User: The target is the HTH-type transcriptional regulator RutR.

Target sequence: MAQRAEKKTGKRSQAVSAKRQAILTAALNTFSQFGIHGTRLEQVAELAGVSKTNLLYYYPSKEALYVAVLRQILDIWLAPLKAFREDFAPLVAIKEYIRLKLEVSRDYPQASRLFCMEMLAGAPLLMAELTGDLRALIDEKSALIAGWVASGKLAPVDPHHLIFMIWASTQHYADFAPQVEAVTGATLRDEAFFNQTVENVQRIIIEGIRVR

Starting binder: MTEEEARKAFENGEYVKHRGFRIFYIKKKNPDPDYKPYTYTHPQYGIEEFKTVKEVLDAIDEIMDSQ

Co-folded model of the target and the binder:
């Protein structure tokens, strides 16, 4: 009885998660190509291999689906920052964070561009997430970085500006990939260029915050 | 990587990568008893959370061993 109920509940949860994720992946692809206004839910359902009715069971509107896609992007993007702790070696942690951010820009440029498009429009649909969970996270991690500065582990730097520089410098290679490719002949998917990018972005930022 | 190696890495403030998956430890000061601090992104189910190092390593091993 209990064992069968647990397996049934767990199996149903996995099936729901798989359909939800298929819809989110299809929506990311469709929204990133056509924008929210140019996307029809029928297109998303077809790409996800589900009916429109089934899609609406999980996401009752195009706007709800769009917000859900952006929330997933944020959750994945912010996990490395959420993992920061006061007992990390700060320069090592920040150096690795920069690499992780560039890996995300290399591997998920569509997601970065969709998030960027929402921000450039003034975050009409994502503002609640920015002022809620994101603000709370940044407040927490800014206090952590300030503690590193106060204890002499980092050179003086405003934590918000450090975070913004890391985001801006790493996301540029996804958000402005056409410019990067036009100017250099390469993208982050070129292994040599990726390695050069990591080395240069890490060096520039780290040498700005290293204690002398 | 073994459970012991991973646990030690998390305690030392290190990022962990196990069989191609990045695992993040998100520690909270006063967590609920049900709080699940270990996360990775499942290719099919999205973000998954676990209470222990063993659970997250086993979940990744199950994926990789089934291929």
């Amino acid at each position: 009885m209990a064992q069968r109920a647990e397996k049934k509940t767990g199996k149903r949860s996995q099936a729901v998660s798989a359909k939800r994720q298929a819809i989110l992946t299809a929506a990311l692809n469709t929204f990133s190509q056509f924008g929210i206004h140019g996307t029809r839910l029928e297109q998303v359902a077809e790409l996800a291999g589900v009916s429109k009715t089934n899609l609406l069971y999980y996401y009752p509107s195009k706007e709800a689906l769009y917000v859900a896609v952006l929330r997933q992007i944020l959750d994945i993007w912010l996990a490395p920052l959420k993992a920061f702790r006061e007992d990390f070696a700060p320069l090592v942690a920040i150096k690795e964070y920069i690499r992780l951010k560039l890996e995300v820009s290399r591997d998920y440029p569509q997601a970065s561009r969709l998030f960027c498009m929402e921000m450039l429009a003034g975050a009409p649909l994502l503002m609640a997430e920015l002022t809620g969970d994101l603000r709370a996270l940044i407040d927490e991690k800014s206090a952590l970085i300030a503690g590193w500065v106060a204890s002499g582990k980092l050179a003086p730097v405003d934590p918000h500006h450090l975070i913004f520089m890391i985001w801006a410098s790493t996301q540029h290679y996804a958000d402005f990939a056409p410019q990067v490719e036009a100017v250099t002949g390469a993208t982050l998917r070129d292994e040599a260029f990726f390695n050069q990018t990591v080395e240069n972005v890490q060096r520039i930022i780290i040498e700005g915050i290293r204690v002398r | 990587m073994t459970e012991e190696e991973a646990r030690k890495a998390f305690e030392n403030g290190e990022y962990v990568k196990h069989r191609g998956f990045r695992i993040f430890y998100i520690k909270k000061k006063n967590p609920d008893p049900d709080y699940k601090p270990y996360t990775y992104t499942h290719p099919q189910y999205g973000i998954e959370e676990f209470k222990t190092v063993k659970e997250v390593l086993d979940a990744i091993d199950e994926i990789m061993d089934s291929q």

All structures and binding outcomes here are predictions from modelled complexes, not measurements.

Rate the first trial, Y15→N in a binder loop, for its effect on binding.

Reply: The starting binder has no reliable pose on the target, so Y15 has no known partners. The edit is most likely harmful, with weaker predicted binding. The variant is also poorly placed, so contacts cannot explain the drop. The starting sequence remains the working design.

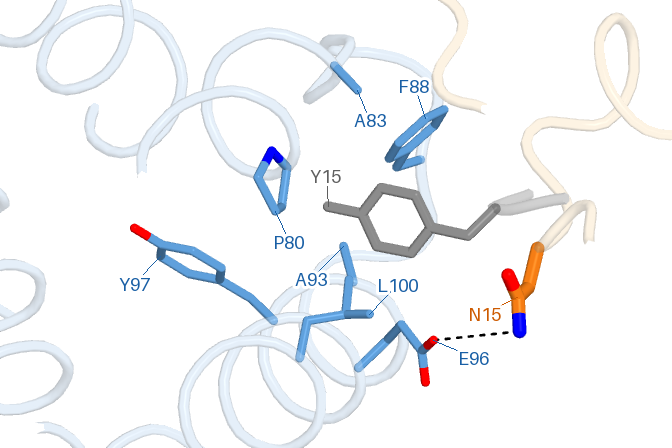
Binder edit Y15→N near target E96, Y97 and L100, with the old side chain gray, the new one orange and target residues blue. The close-ups each come from a single predicted structure, whose polar contacts are dashed; some don't hold up in repeat predictions, and the text doesn't count them.

User: How does V53→L, in the binder's second helix, affect the favourability of binding?

Reply: It goes down in the prediction. Leucine adds bulk, but neither version docks convincingly, so the cause is unclear.

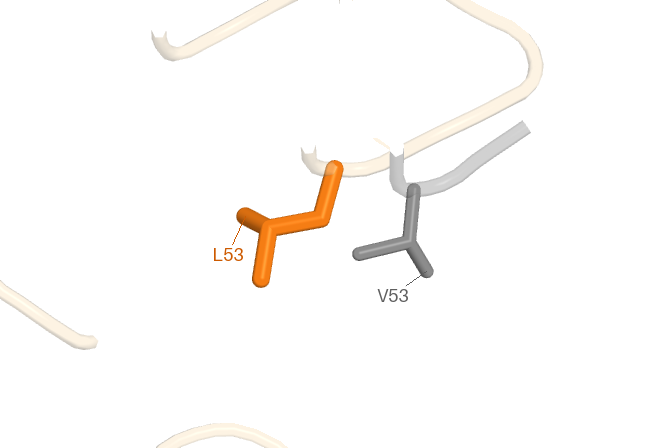
Binder edit V53→L, with no target residue close enough to draw.

User: True or false: with the loop edits I26→Y, Q44→E and Y45→L, the binder no longer binds as well as the working design.

Reply: True, it is predicted to bind less well. There is still no dependable pose, and the effects of these edits cannot be separated.

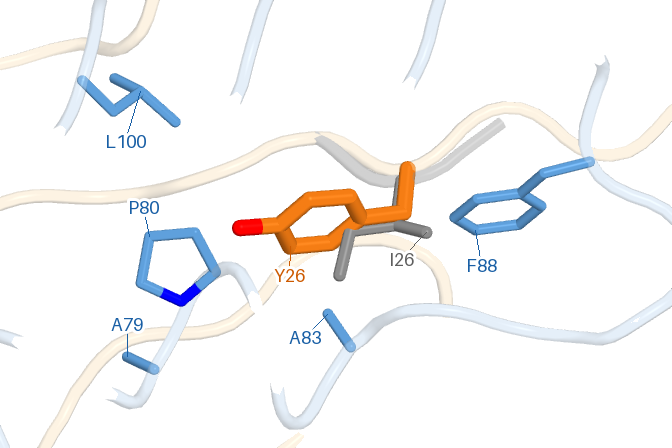
Binder edit I26→Y near target P80, A83 and F88, with the old binder laid onto the new pose.

User: F10→Y in the binder's first helix: good idea or bad idea?

Reply: Bad idea; predicted binding drops. The edit only adds a hydroxyl, and without a settled pose its cost is unexplained.

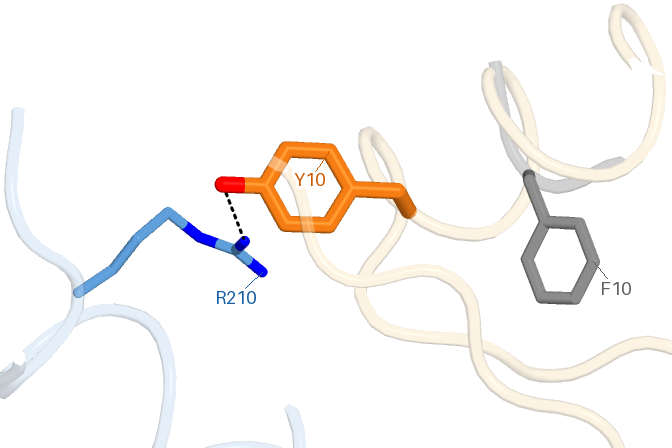
Binder edit F10→Y near target R210, with the old binder laid onto the new pose.

User: I need a binder at least as good as the working design. Does R22→N and Y25→L in its second strand, plus Y45→N in a loop, clear that bar?

Reply: No, it is predicted to fall short. Large side chains give way to smaller ones, but no trustworthy contacts show which loss matters.

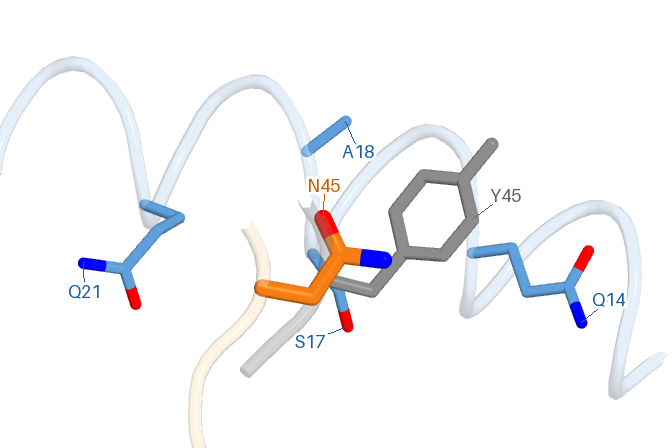
Binder edit Y45→N near target Q14, S17, A18 and Q21.

User: Is R22→F alone an improvement over the working design?

Reply: No, it is a predicted step backward. Phenylalanine gives up arginine's charge and hydrogen bonding, which may matter, though the binder's placement remains uncertain.

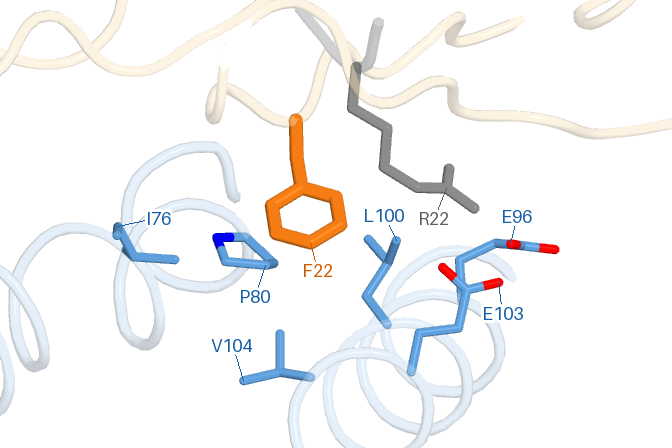
Binder edit R22→F near target L100, E103 and V104.

User: Rate F24→Y, also in the binder's second strand.

Reply: Harmful, going by the prediction. No firm pose emerges, so it is only a guess that this position dislikes a polar group.

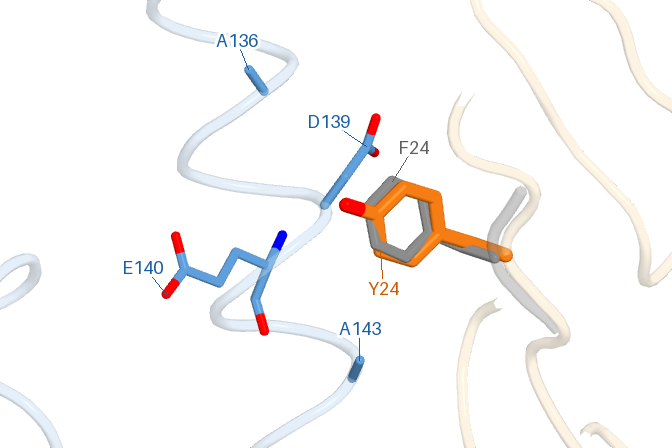
Binder edit F24→Y near target A136, D139, E140 and A143, with the old binder laid onto the new pose.

User: How does F24→H affect the favourability of binding?

Reply: It is computed to go down. Contacts again offer no explanation, but histidine, like tyrosine, is more polar than phenylalanine, which fits that guess.

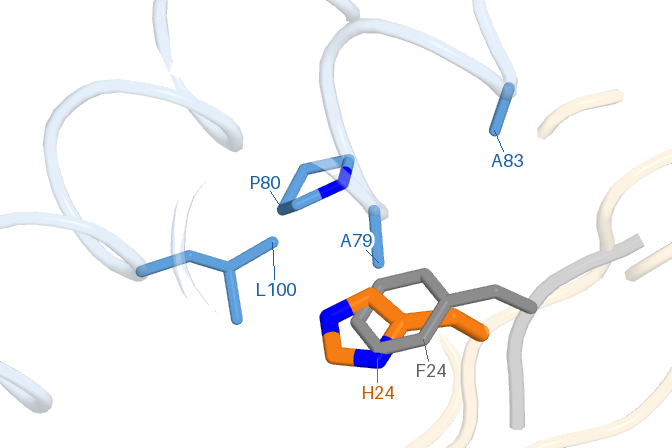
Binder edit F24→H near target A79, P80, A83 and L100.

User: True or false: with F24→Y and the loop edits G13→H and Y15→S, the binder no longer binds as well as the working design.

Reply: True, modelled binding is weaker, and the pose stays unresolved. F24→Y is unfavourable alone and may contribute. The working design is still the starting sequence.

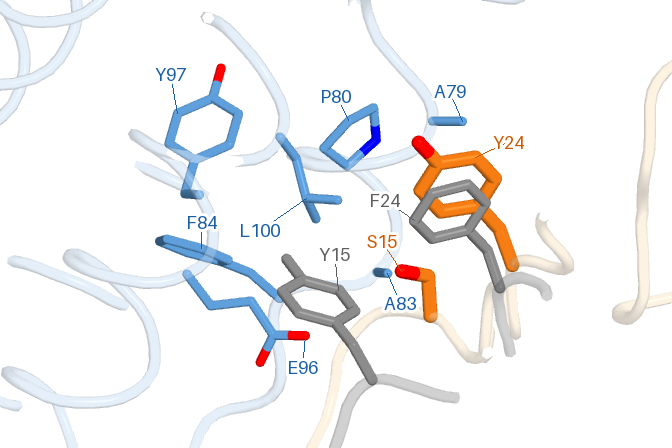
Binder edits Y15→S and F24→Y near target P80, A83, E96 and L100.

User: I47→Y in the binder's fourth strand: good idea or bad idea?

Reply: I47 has no assignable contacts. Good idea: predicted affinity rises sharply, and this becomes the working design. The binder now takes a well-defined pose, with its Y47 resting against target D75. The broader ring may help seat the strand on that helix, though this contact hardly explains so large a gain.

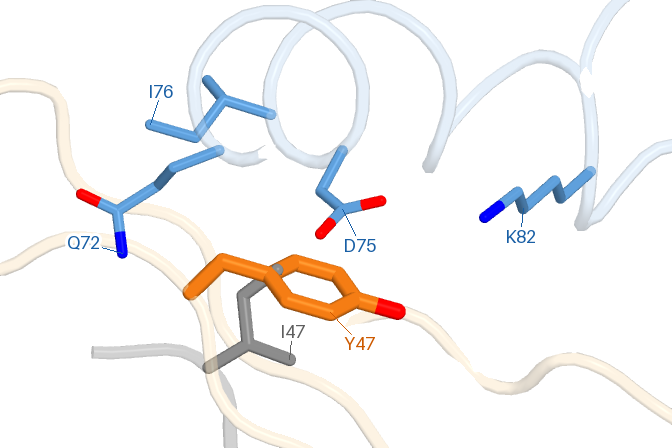
Binder edit I47→Y near target Q72, D75, I76 and K82.

User: I need to at least match this working design. Does F24→V with K36→D and G46→E clear that bar?

Reply: Binder F24 lies against target A79, P80, A83 and L100. In the binder's loops, K36 has no steady partner and G46 grazes target Q21, Q72 and I76. No, the variant is predicted to fall far short, and the defined pose is lost. Valine probably cannot cover that nonpolar patch, although the new negative charges could also hurt.

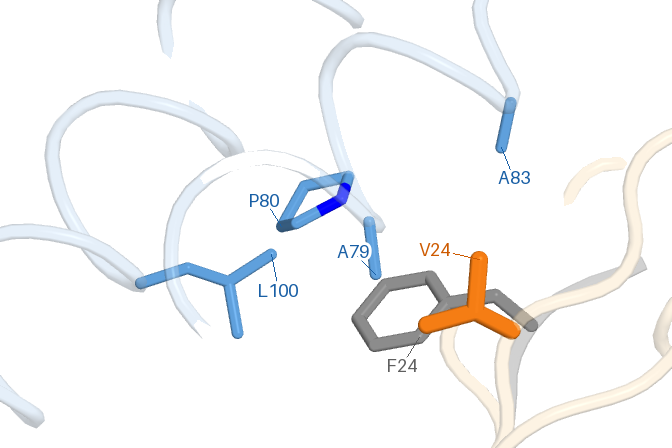
Binder edit F24→V near target A79, P80, A83 and L100, with the variant laid onto the earlier pose.

User: Is E11→S with F24→A and E48→K an improvement?

Reply: Binder E11, in the first helix, brushes target R85. Binder F24 covers the nonpolar patch, and E48, in the fourth strand, hydrogen-bonds to target S17. No, this is a large predicted step backward, leaving no credible pose. Removing the F24 ring is a plausible cause, but so is reversing the charge at binder position 48.

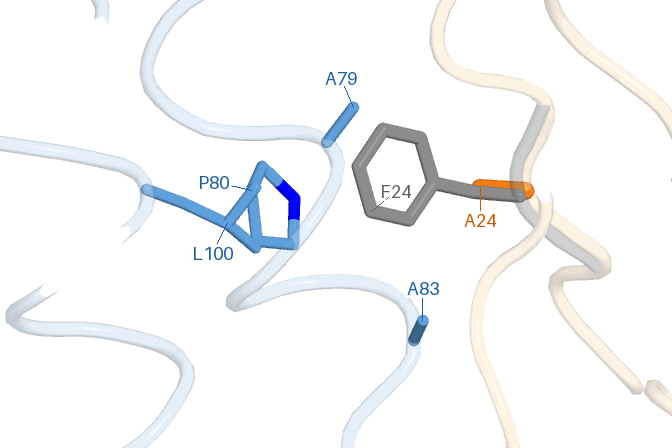
Binder edit F24→A near target A79, P80, A83 and L100, with the variant laid onto the earlier pose.

User: Rate R22→Y as a modification to the binder.

Reply: Binder R22 leans on target L100 and E103, forming a salt bridge with the latter. The edit is most likely neutral by the prediction, so it is not kept. Tyrosine still meets target L100 and hydrogen-bonds to E103, which may compensate for the salt bridge. Phenylalanine, unfavourable here in the starting binder, lacks the hydroxyl for that bond.

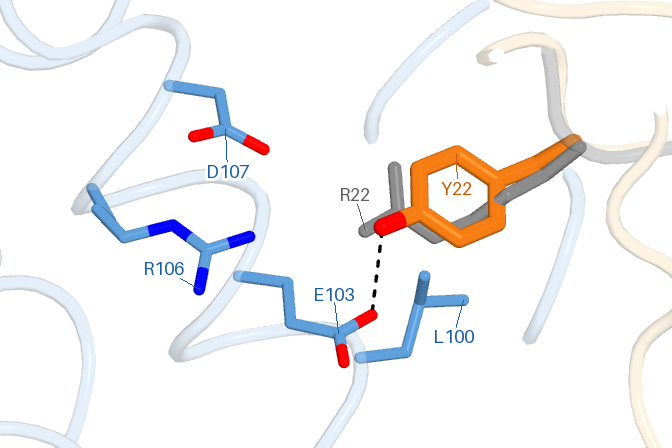
Binder edit R22→Y near target L100, E103, R106 and D107.

User: How is the favourability of binding affected by Y15→W, R22→K and T39→F together?

Reply: Binder Y15 hydrogen-bonds to target E96 and sits against both E96 and L100. Binder R22 pairs with target E103, while T39, in the binder's third strand, just reaches target A79. Computed favourability goes down steeply, and the pose becomes unreliable. The bulky new rings may crowd the interface, or lysine may replace arginine poorly despite keeping its charge. No single cause is isolated.

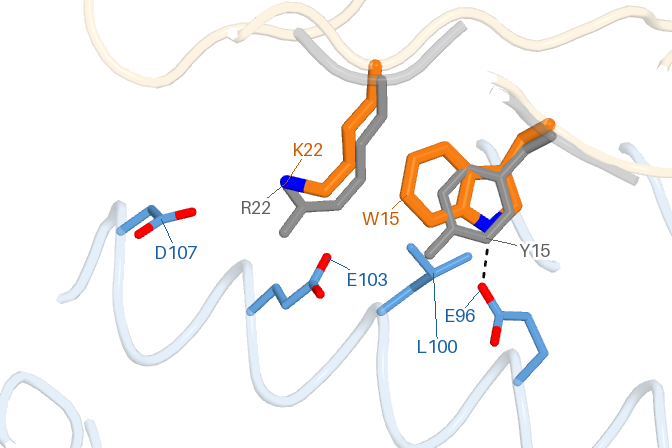
Binder edits R22→K and Y15→W near target E96, L100, E103 and D107.

User: True or false: with E11→D, the binder no longer binds as well as the working design.

Reply: Binder E11 makes only glancing contact with target R85. False; it is expected to bind about as well. Aspartate keeps both the charge and the faint contact, which probably explains why little changes. The working design retains E11.

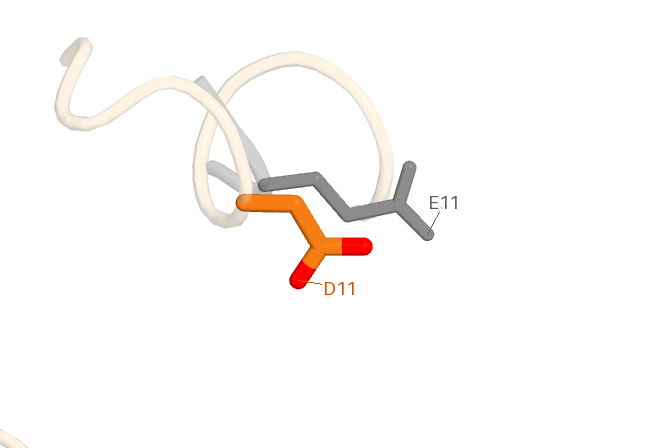
Binder edit E11→D, with no target residue close enough to draw.

User: P43→V in a binder loop: good idea or bad idea?

Reply: Binder P43 rests on target Y108. Good idea; predicted affinity rises. Valine keeps that contact and also reaches target D107. Its branched side chain may fit better, or removing proline may let the loop adjust. The working design now carries V43 and Y47.

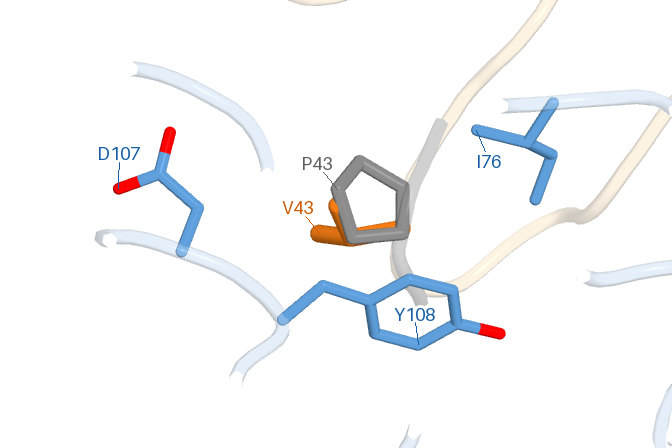
Binder edit P43→V near target I76, D107 and Y108.

User: I need something at least that good. Does Y15→N with R22→Y and Y47→I clear the bar?

Reply: Binder Y15 engages target E96 and L100, and binder Y47 touches target D75. Binder R22 contacts target L100 and forms its salt bridge with E103, but lies near the target's similarly charged R106. Yes, the variant is predicted to surpass the bar, and all these edits enter the working design.

Binder N15 hydrogen-bonds to target E96 through both side-chain and backbone atoms, while still touching L100. Binder Y22 lies against target L100 and hydrogen-bonds to E103, and the restored I47 contacts target Q72, D75 and I76. Elsewhere, binder I26 now meets target A83, binder V43 trades target D107 for W77, and the backbone of binder Q44 bonds to target Q21.

Richer hydrogen bonding and relief of charge repulsion may let the binder settle better, but no edit earns the credit alone. Context evidently matters: Y15→N is unfavourable in the starting binder, R22→Y alone is neutral, and the pose now holds without Y47.

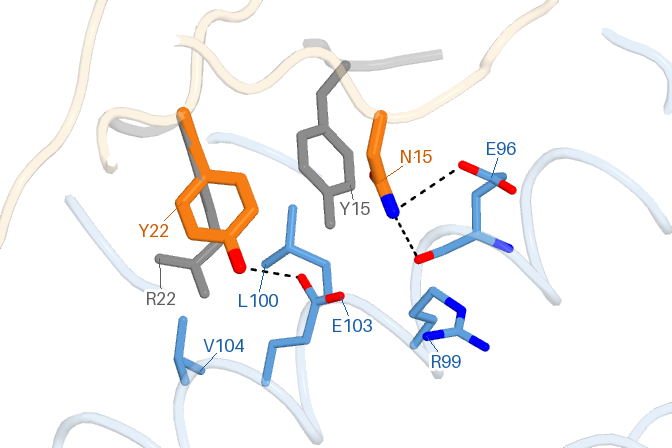
Binder edits Y15→N and R22→Y near target E96, L100 and E103, with the old binder laid onto the new pose.

User: Is Y22→L with F24→H and Q44→K an improvement over the working design?

Reply: Binder Y22 contacts target L100 and E103, binder F24 covers the nonpolar patch, and the backbone of binder Q44 bonds to target Q21 and T25. No, predicted binding takes a large step backward, and no clear pose survives. Leucine's side chain cannot hydrogen-bond to target E103, and histidine brings polarity to a greasy surface. Both may contribute, as may the added lysine charge.

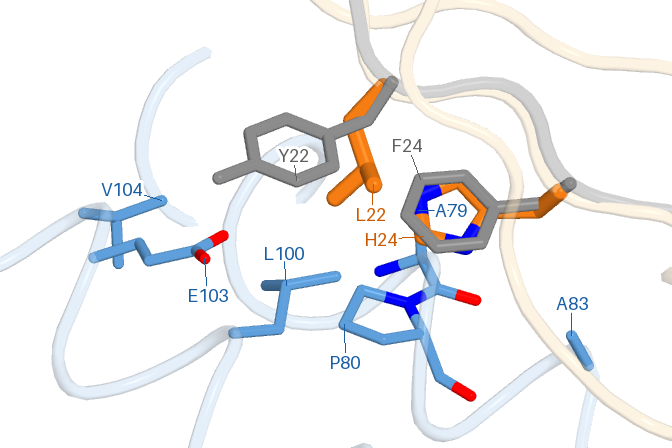
Binder edits F24→H and Y22→L near target P80, A83, L100 and E103, with the variant laid onto the earlier pose.

User: Which design is best overall, and what does this target want?

Reply: The best design is: MTEEEARKAFENGENVKHRGFYIFYIKKKNPDPDYKPYTYTHVQYGIEEFKTVKEVLDAIDEIMDSQ

It differs from the start by Y15→N, R22→Y and P43→V, with far better predicted binding and a confidently modelled interface.

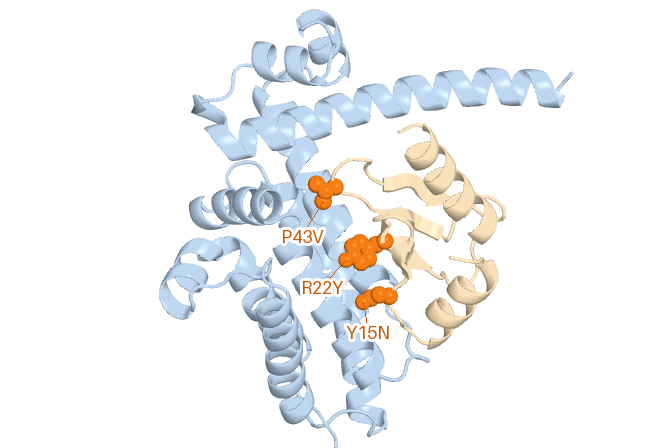
The whole final complex, with the target pale blue, the binder pale orange and side chains that differ from the start as orange spheres.

The predictions favour phenylalanine at binder position 24, covering target A79, P80, A83 and L100, with binder I26 alongside on target K82 and A83. Next to that patch, they favour hydrogen-bonding or positive partners for the target's glutamates: binder N15 for target E96, and binder Y22 and K17 for target E103. Asparagine at 15 is supported only together with its accompanying edits.

Farther along, the models favour valine at binder position 43 against target W77 and Y108, and a loop that offers the backbone of binder Q44 to target Q21 and T25. Binder position 47 supplies a sizeable packing side chain near target D75, tyrosine or isoleucine depending on the rest of the sequence.

They argue most consistently against smaller or more polar residues at binder position 24, though the smaller ones appear only in combinations. More tentatively, they disfavour purely nonpolar side chains at binder position 22 and added bulk at 15 and 39.